A glutamate sat beside a patch of leucine side chains on the largely helical site of the target, the FAD assembly factor SdhE from Thiomicrospira. All structures and binding effects described here were predicted by computation, and none was measured.

Target sequence: MNDTWRQLALAARRGNAEAEQLLAPFIDQLRHHPQQLAVQAETLAGLLAQEEQDLLIWLLDPGKAPAHWQALLTQIRRCYQQRLNSQQ

Starting minibinder, 94 residues: SKEEVLKRVEVAKEELDKLEKGVKEGKIESEEELKNVFRIAAKAIMILFFNGLDLKEVAHELKKGVKEKDKDKILEIIKSLRAKLDELEKKLKQ

The two are predicted to dock like this:
Amino acid sequence: MNDTWRQLALAARRGNAEAEQLLAPFIDQLRHHPQQLAVQAETLAGLLAQEEQDLLIWLLDPGKAPAHWQALLTQIRRCYQQRLNSQQ
Amino acid sequence: SKEEVLKRVEVAKEELDKLEKGVKEGKIESEEELKNVFRIAAKAIMILFFNGLDLKEVAHELKKGVKEKDKDKILEIIKSLRAKLDELEKKLKQ
Repeated sequence: MNDTWRQLALAARRGNAEAEQLLAPFIDQLRHHPQQLAVQAETLAGLLAQEEQDLLIWLLDPGKAPAHWQALLTQIRRCYQQRLNSQQ
Repeated sequence: SKEEVLKRVEVAKEELDKLEKGVKEGKIESEEELKNVFRIAAKAIMILFFNGLDLKEVAHELKKGVKEKDKDKILEIIKSLRAKLDELEKKLKQ
């Protein structure tokens, strides 16, 4: 259980700090929602394996991503925005 | 907070100024140089996007410019992002 989360958290660590910052709130959320983690882990792992430039652009424009990642990208973006709003 | 956004804007402007100089000097040849162009410009895009500017098309143009090593397009994008960061900074300081 925590091994799955740890593997995803490691995969979300990037050389590009902006991509890592976008991903972190959603990764943190999954730590506390094991039901959601179990459902989304495989799809998220596939997304995190993509090229950095593609991932960042898809985070800004989910409608241009492959269809099976669009909902996940929207959720990731929503978590990031919520983290920013709470930091006002 | 406004203070945190202003700090991010200041850093992004400094990075864009240095990036512009390097691109004018032709530092868009190696994979590392091109990744640096994308990283710095994308950071500015993110700051602006999450502060009210829809820059999806600029992000796509940046990717294309970097892929094609299009110096003029990259410089145009850098200058545009720099100006937009100046506008955001003025807005936040009011």

That glutamate, E18, met K43 and M46 on the binder's second helix, which also placed F38, F49 and F50 against the target. From the binder's third helix, K56, H60 and K63 reached the target around D54, I57 and D61. Each trial modified the working design, meaning the best one so far.

Trial 1 made the substitution H60E in the third helix, and predicted affinity fell. The glutamate still lay against target I57 and K64, but the histidine's hydrogen bond to target D61 was gone. Placing one carboxylate near another probably added repulsion to that loss.

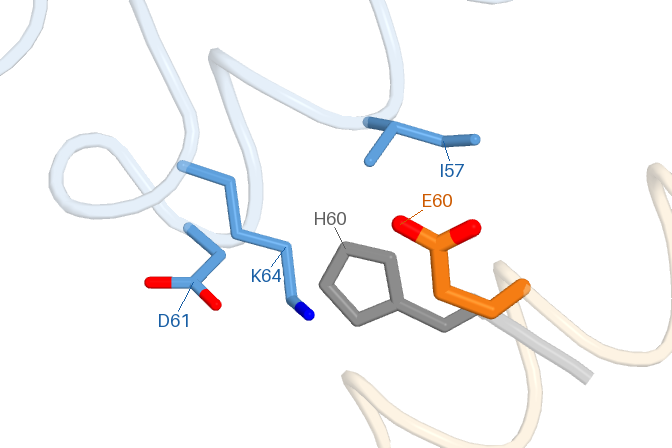
Binder H60E is shown with the old side chain in gray, the new one in orange, and target I57, D61 and K64 in blue. Dashes in these pictures mark polar contacts in a single prediction; the discussion ignores those that don't recur across predictions.

In trial 2, F50L in the second helix was predicted to be helpful. The phenylalanine had touched target L22, R77, Y80 and L84, whereas leucine settled among E18, Q21, L22 and Y80. Binder R8, on the first helix, gained a salt bridge to target E18 and a hydrogen bond to Q21, and binder I45 reached target L60. The smaller side chain may have let the helices seat differently. F50L entered the working design.

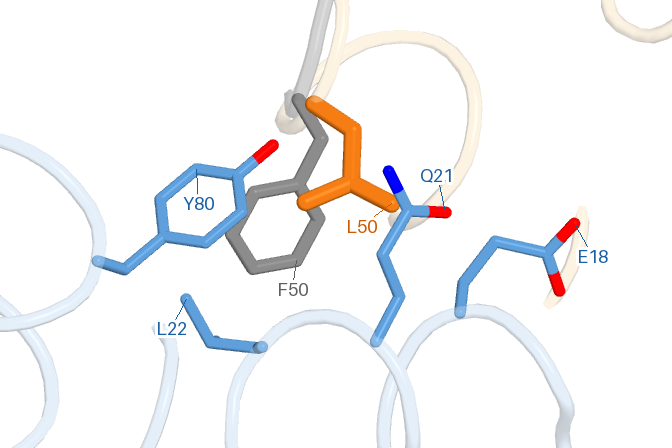
F50L is shown among target E18, Q21, L22 and Y80, with the old binder overlaid on the new pose.

Trial 3 combined K43P, I47V and L50K, and predicted affinity fell sharply. All three original residues had touched target E18, K43 through a salt bridge, and the variant could not be placed reliably. Proline within a helix and a charge beside target L22 were both plausible causes, but neither was tested alone.

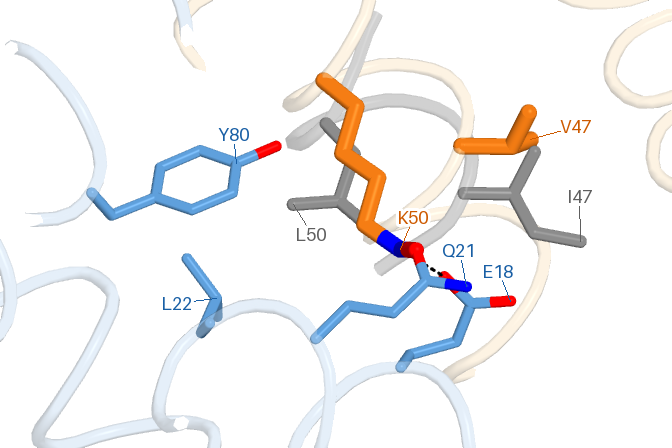
L50K and I47V are shown with target E18, Q21, L22 and Y80.

R8Y, K56W and K63N, made together in trial 4, were predicted to be very harmful. No dependable binding arrangement emerged. Binder R8 and K63 had formed salt bridges with target E18 and D54, and binder K56 had rested against target D61, so stripping positive charge from this acidic surface was a likely cost.

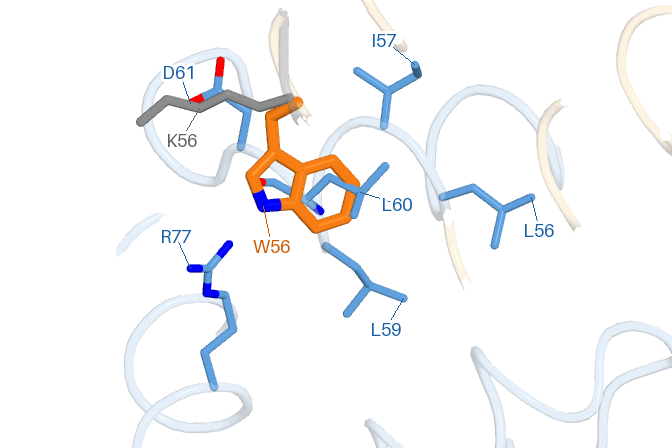
K56W is overlaid on the earlier design's pose, near target L56, I57, L60, D61 and R77.

Trial 5 introduced I28T, which was predicted to be harmless. Neither side chain at this loop position made lasting contact with the target, and the substitution was not kept.

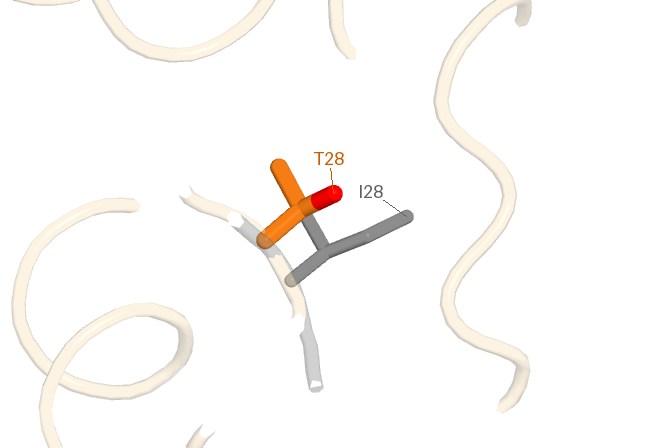
I28T is shown, with no target residue near enough to draw.

With L53V in trial 6, predicted affinity stayed about level. This loop residue also had no persistent partner on the target before or after, and the working design retained leucine.

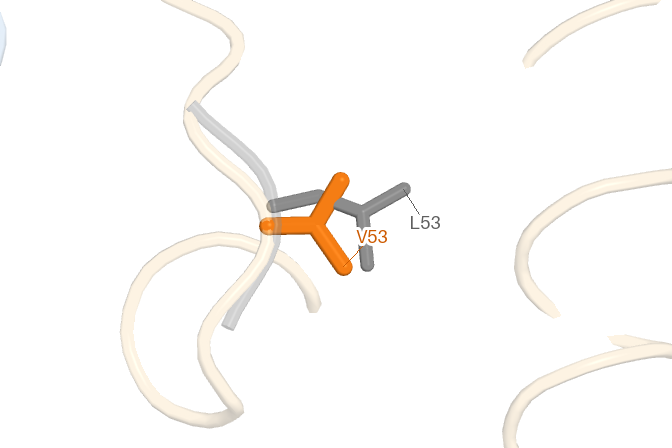
L53V is shown, with no target residue within drawing range.

Trial 7 placed I45F in the second helix and was predicted to be harmful. The ring touched target L60, as isoleucine had. Binder A42 and M46 gained contact with target L56 and L22 respectively, while binder K43 lost its packing against target E18. This suggested a shift in seating for which the added contacts did not compensate.

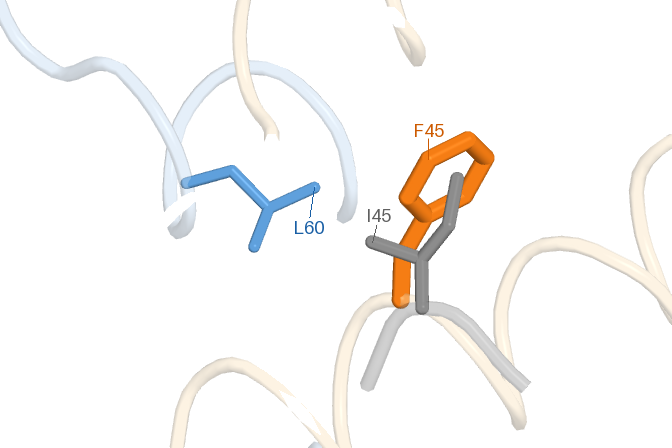
I45F is shown beside target L60.

In trial 8, I47Y, A59W and H60N were made together, and predicted affinity fell steeply. Binder I47 had leaned on target E18, A59 had grazed target I57 and L60, and H60 had hydrogen-bonded to target D61. The variant's placement was too uncertain to read contacts from. Crowding by the large rings or loss of the histidine could have been responsible.

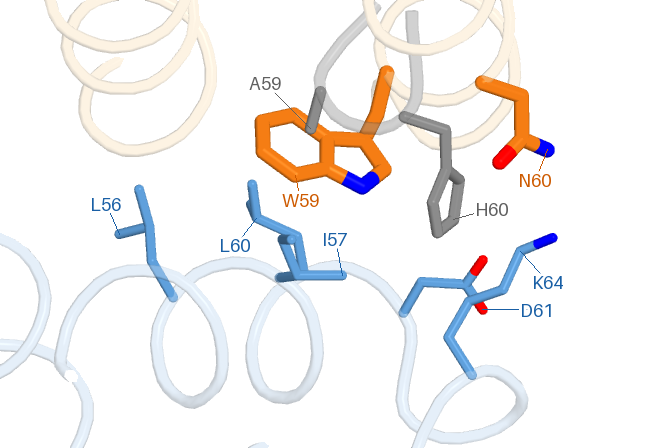
A59W and H60N are shown with target L56, I57, L60, D61 and K64.

The substitution I45L, in trial 9, was predicted to be harmful. Leucine met target L60 just as isoleucine did, so the contacts did not explain the result. Since phenylalanine had also fared worse, isoleucine's branching close to the backbone may have mattered.

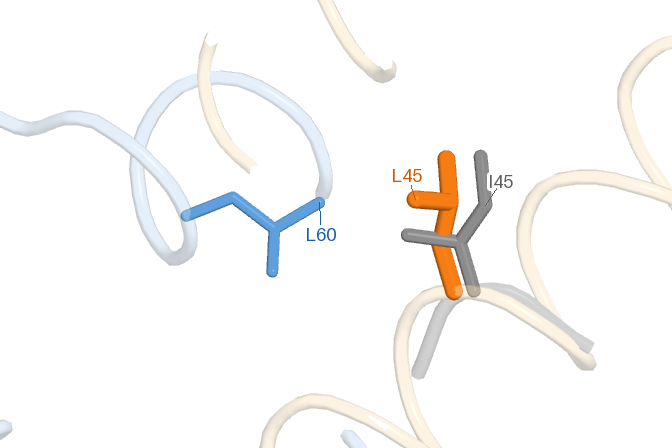
I45L is shown next to target L60.

Trial 10 brought together R8S, L50F and H60K, and predicted affinity fell a long way. The variant had no trustworthy position on the target. It reversed the substitution from trial 2 and replaced the residues bonded to target E18, Q21 and D61, leaving the share of each change unknown.

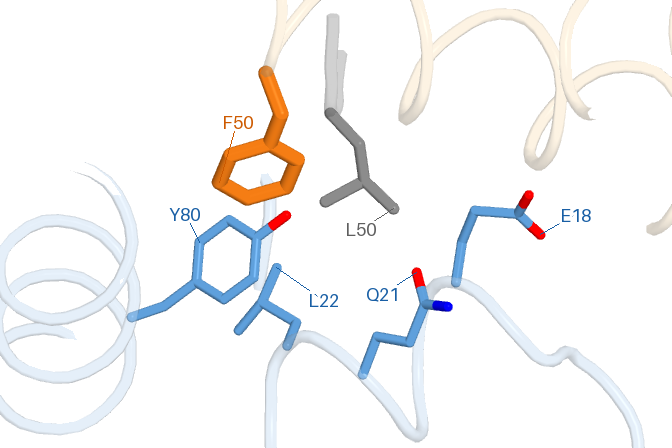
L50F is shown among target E18, Q21, L22 and Y80.

Trial 11 combined L34G, A59I and K63R, and predicted affinity rose. On the third helix, isoleucine at 59 nestled against target L56, I57 and L60, a patch that alanine had hardly reached, while binder I45 lost touch with L60. Arginine at 63 preserved lysine's salt bridge to target D54 and its contact with I57, and its broader charged group may have suited the aspartate. Position 34, in the second helix, had no lasting target contact in either form. The trial could not apportion credit, and all three substitutions joined the working design.

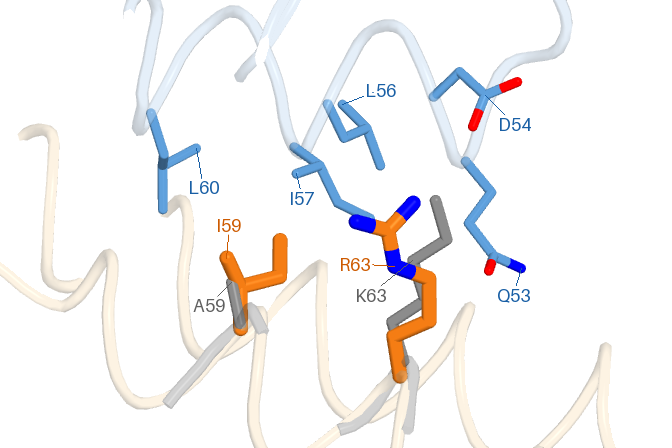
K63R and A59I are shown with target Q53, D54, L56, I57 and L60.

R8V, I47A and R63Q followed in trial 12 and were predicted to be harmful. The shorter residues at 8 and 47 only brushed target E18, and glutamine at 63 stayed against target I57 without pairing with D54. Binder L50 gained a backbone hydrogen bond to target Y80, apparently too little to offset the lost salt bridges and packing.

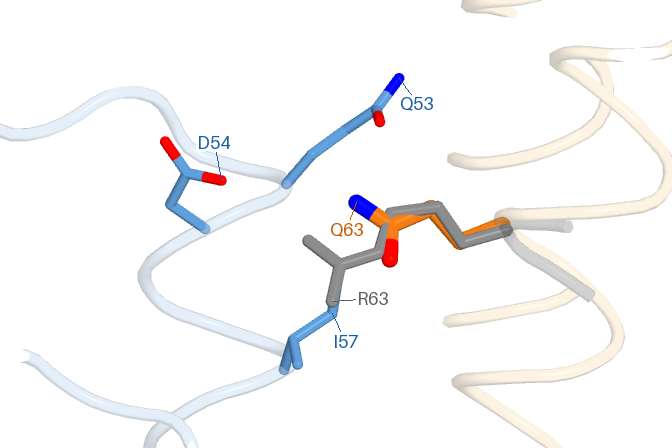
R63Q is shown with target Q53, D54 and I57.

Trial 13 made the reversal I59A, which was predicted to be harmless. Alanine gave up target L56 and only skimmed I57 and L60, but binder I45 returned to L60, perhaps compensating. The gain in trial 11 therefore seemed not to require isoleucine, pointing to K63R, L34G or both. The working design kept I59.

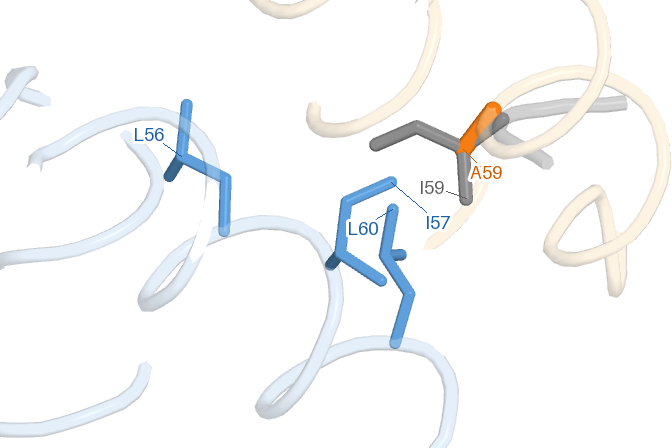
I59A is shown facing target L56, I57 and L60.

K91R, in trial 14, left predicted affinity essentially unchanged. It conserved the charge at a fourth-helix position that did not steadily engage the target, and it was not carried forward.

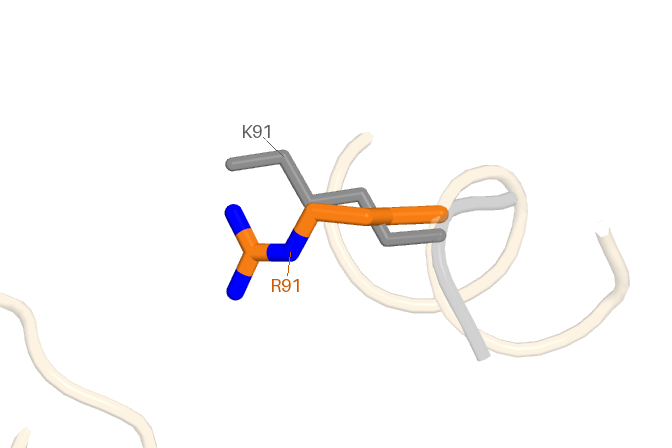
K91R is shown, with no target residue close enough to include.

Trial 15 tested R8Y alone, and predicted affinity fell. Tyrosine made only glancing contact with target Q21, forfeiting arginine's hydrogen bond there and its salt bridge to target E18. Binder H60 also lost packing against target D61. A neutral ring seemed a poor stand-in for a long, positively charged hydrogen-bond donor.

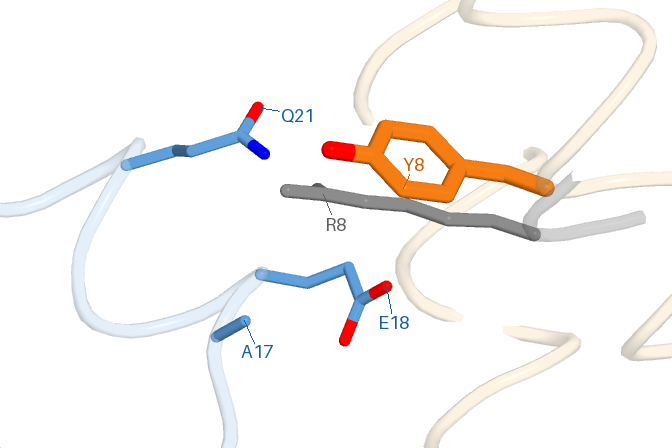
R8Y is shown with target A17, E18 and Q21.

In trial 16, I59T was predicted to be harmful. Threonine held on to target I57 and L60 but not L56. Binder I45 regained target L60, while binder K43 lost its salt bridge to target E18. Because the still smaller alanine had been tolerated, a hydroxyl facing a hydrophobic patch was a likelier cause than reduced size.

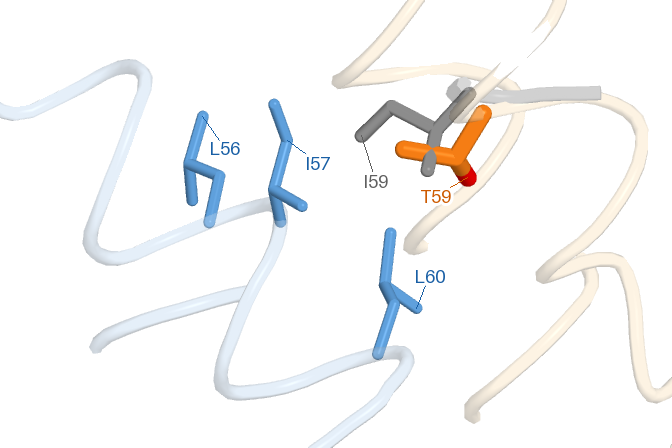
I59T is shown against target L56, I57 and L60.

Trial 17 introduced L50W, and predicted affinity fell markedly. Tryptophan kept target L22 and Y80 but traded E18 and Q21 for L84, much like the original phenylalanine. The salt bridge from binder R8 to target E18 disappeared, as did the packing of binder F49 and H60 against target L22 and D61 respectively. Both aromatic residues tried at 50 thus appeared too bulky for the seating that leucine allowed.

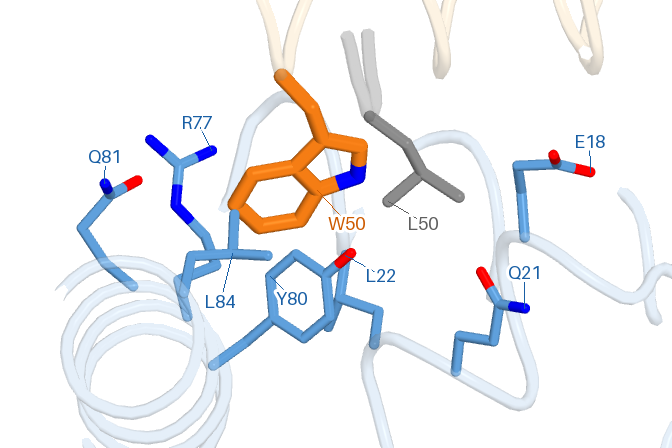
L50W is shown among target E18, Q21, L22, Y80 and L84.

The best design overall came from trial 11 and carried L34G, F50L, A59I and K63R. Its predicted affinity was far above that of the starting design, and its interface was modelled with confidence.

Final sequence: SKEEVLKRVEVAKEELDKLEKGVKEGKIESEEEGKNVFRIAAKAIMILFLNGLDLKEVIHELRKGVKEKDKDKILEIIKSLRAKLDELEKKLKQ

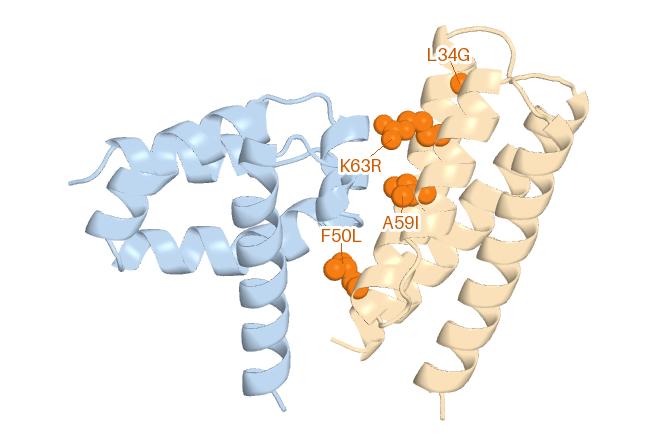
The whole final complex is shown with the target in pale blue, the binder in pale orange, and the side chains that differ from the start as orange spheres.

The predictions favored a hydrophobic center flanked by partners for the target's acidic residues. At one side, target E18 was met by positive charges from binder R8 and K43 and by nonpolar contact from M46, I47 and L50. At the other, binder R63 paired with target D54, while binder H60 hydrogen-bonded to target D61 with K56 alongside. Binder F38, M46, F49 and I59 covered the patch formed by target L22, L56, I57 and L60. Single substitutions supported arginine at binder position 8, isoleucine at 45, leucine at 50, histidine at 60, and a nonpolar residue, either alanine or isoleucine, at 59. The predictions disfavored aromatic rings at 8, 45 and 50, leucine at 45, threonine at 59 and a negative charge at 60. They also weighed against proline in the second helix and neutral residues at 56 and 63, although that evidence came only from combined substitutions.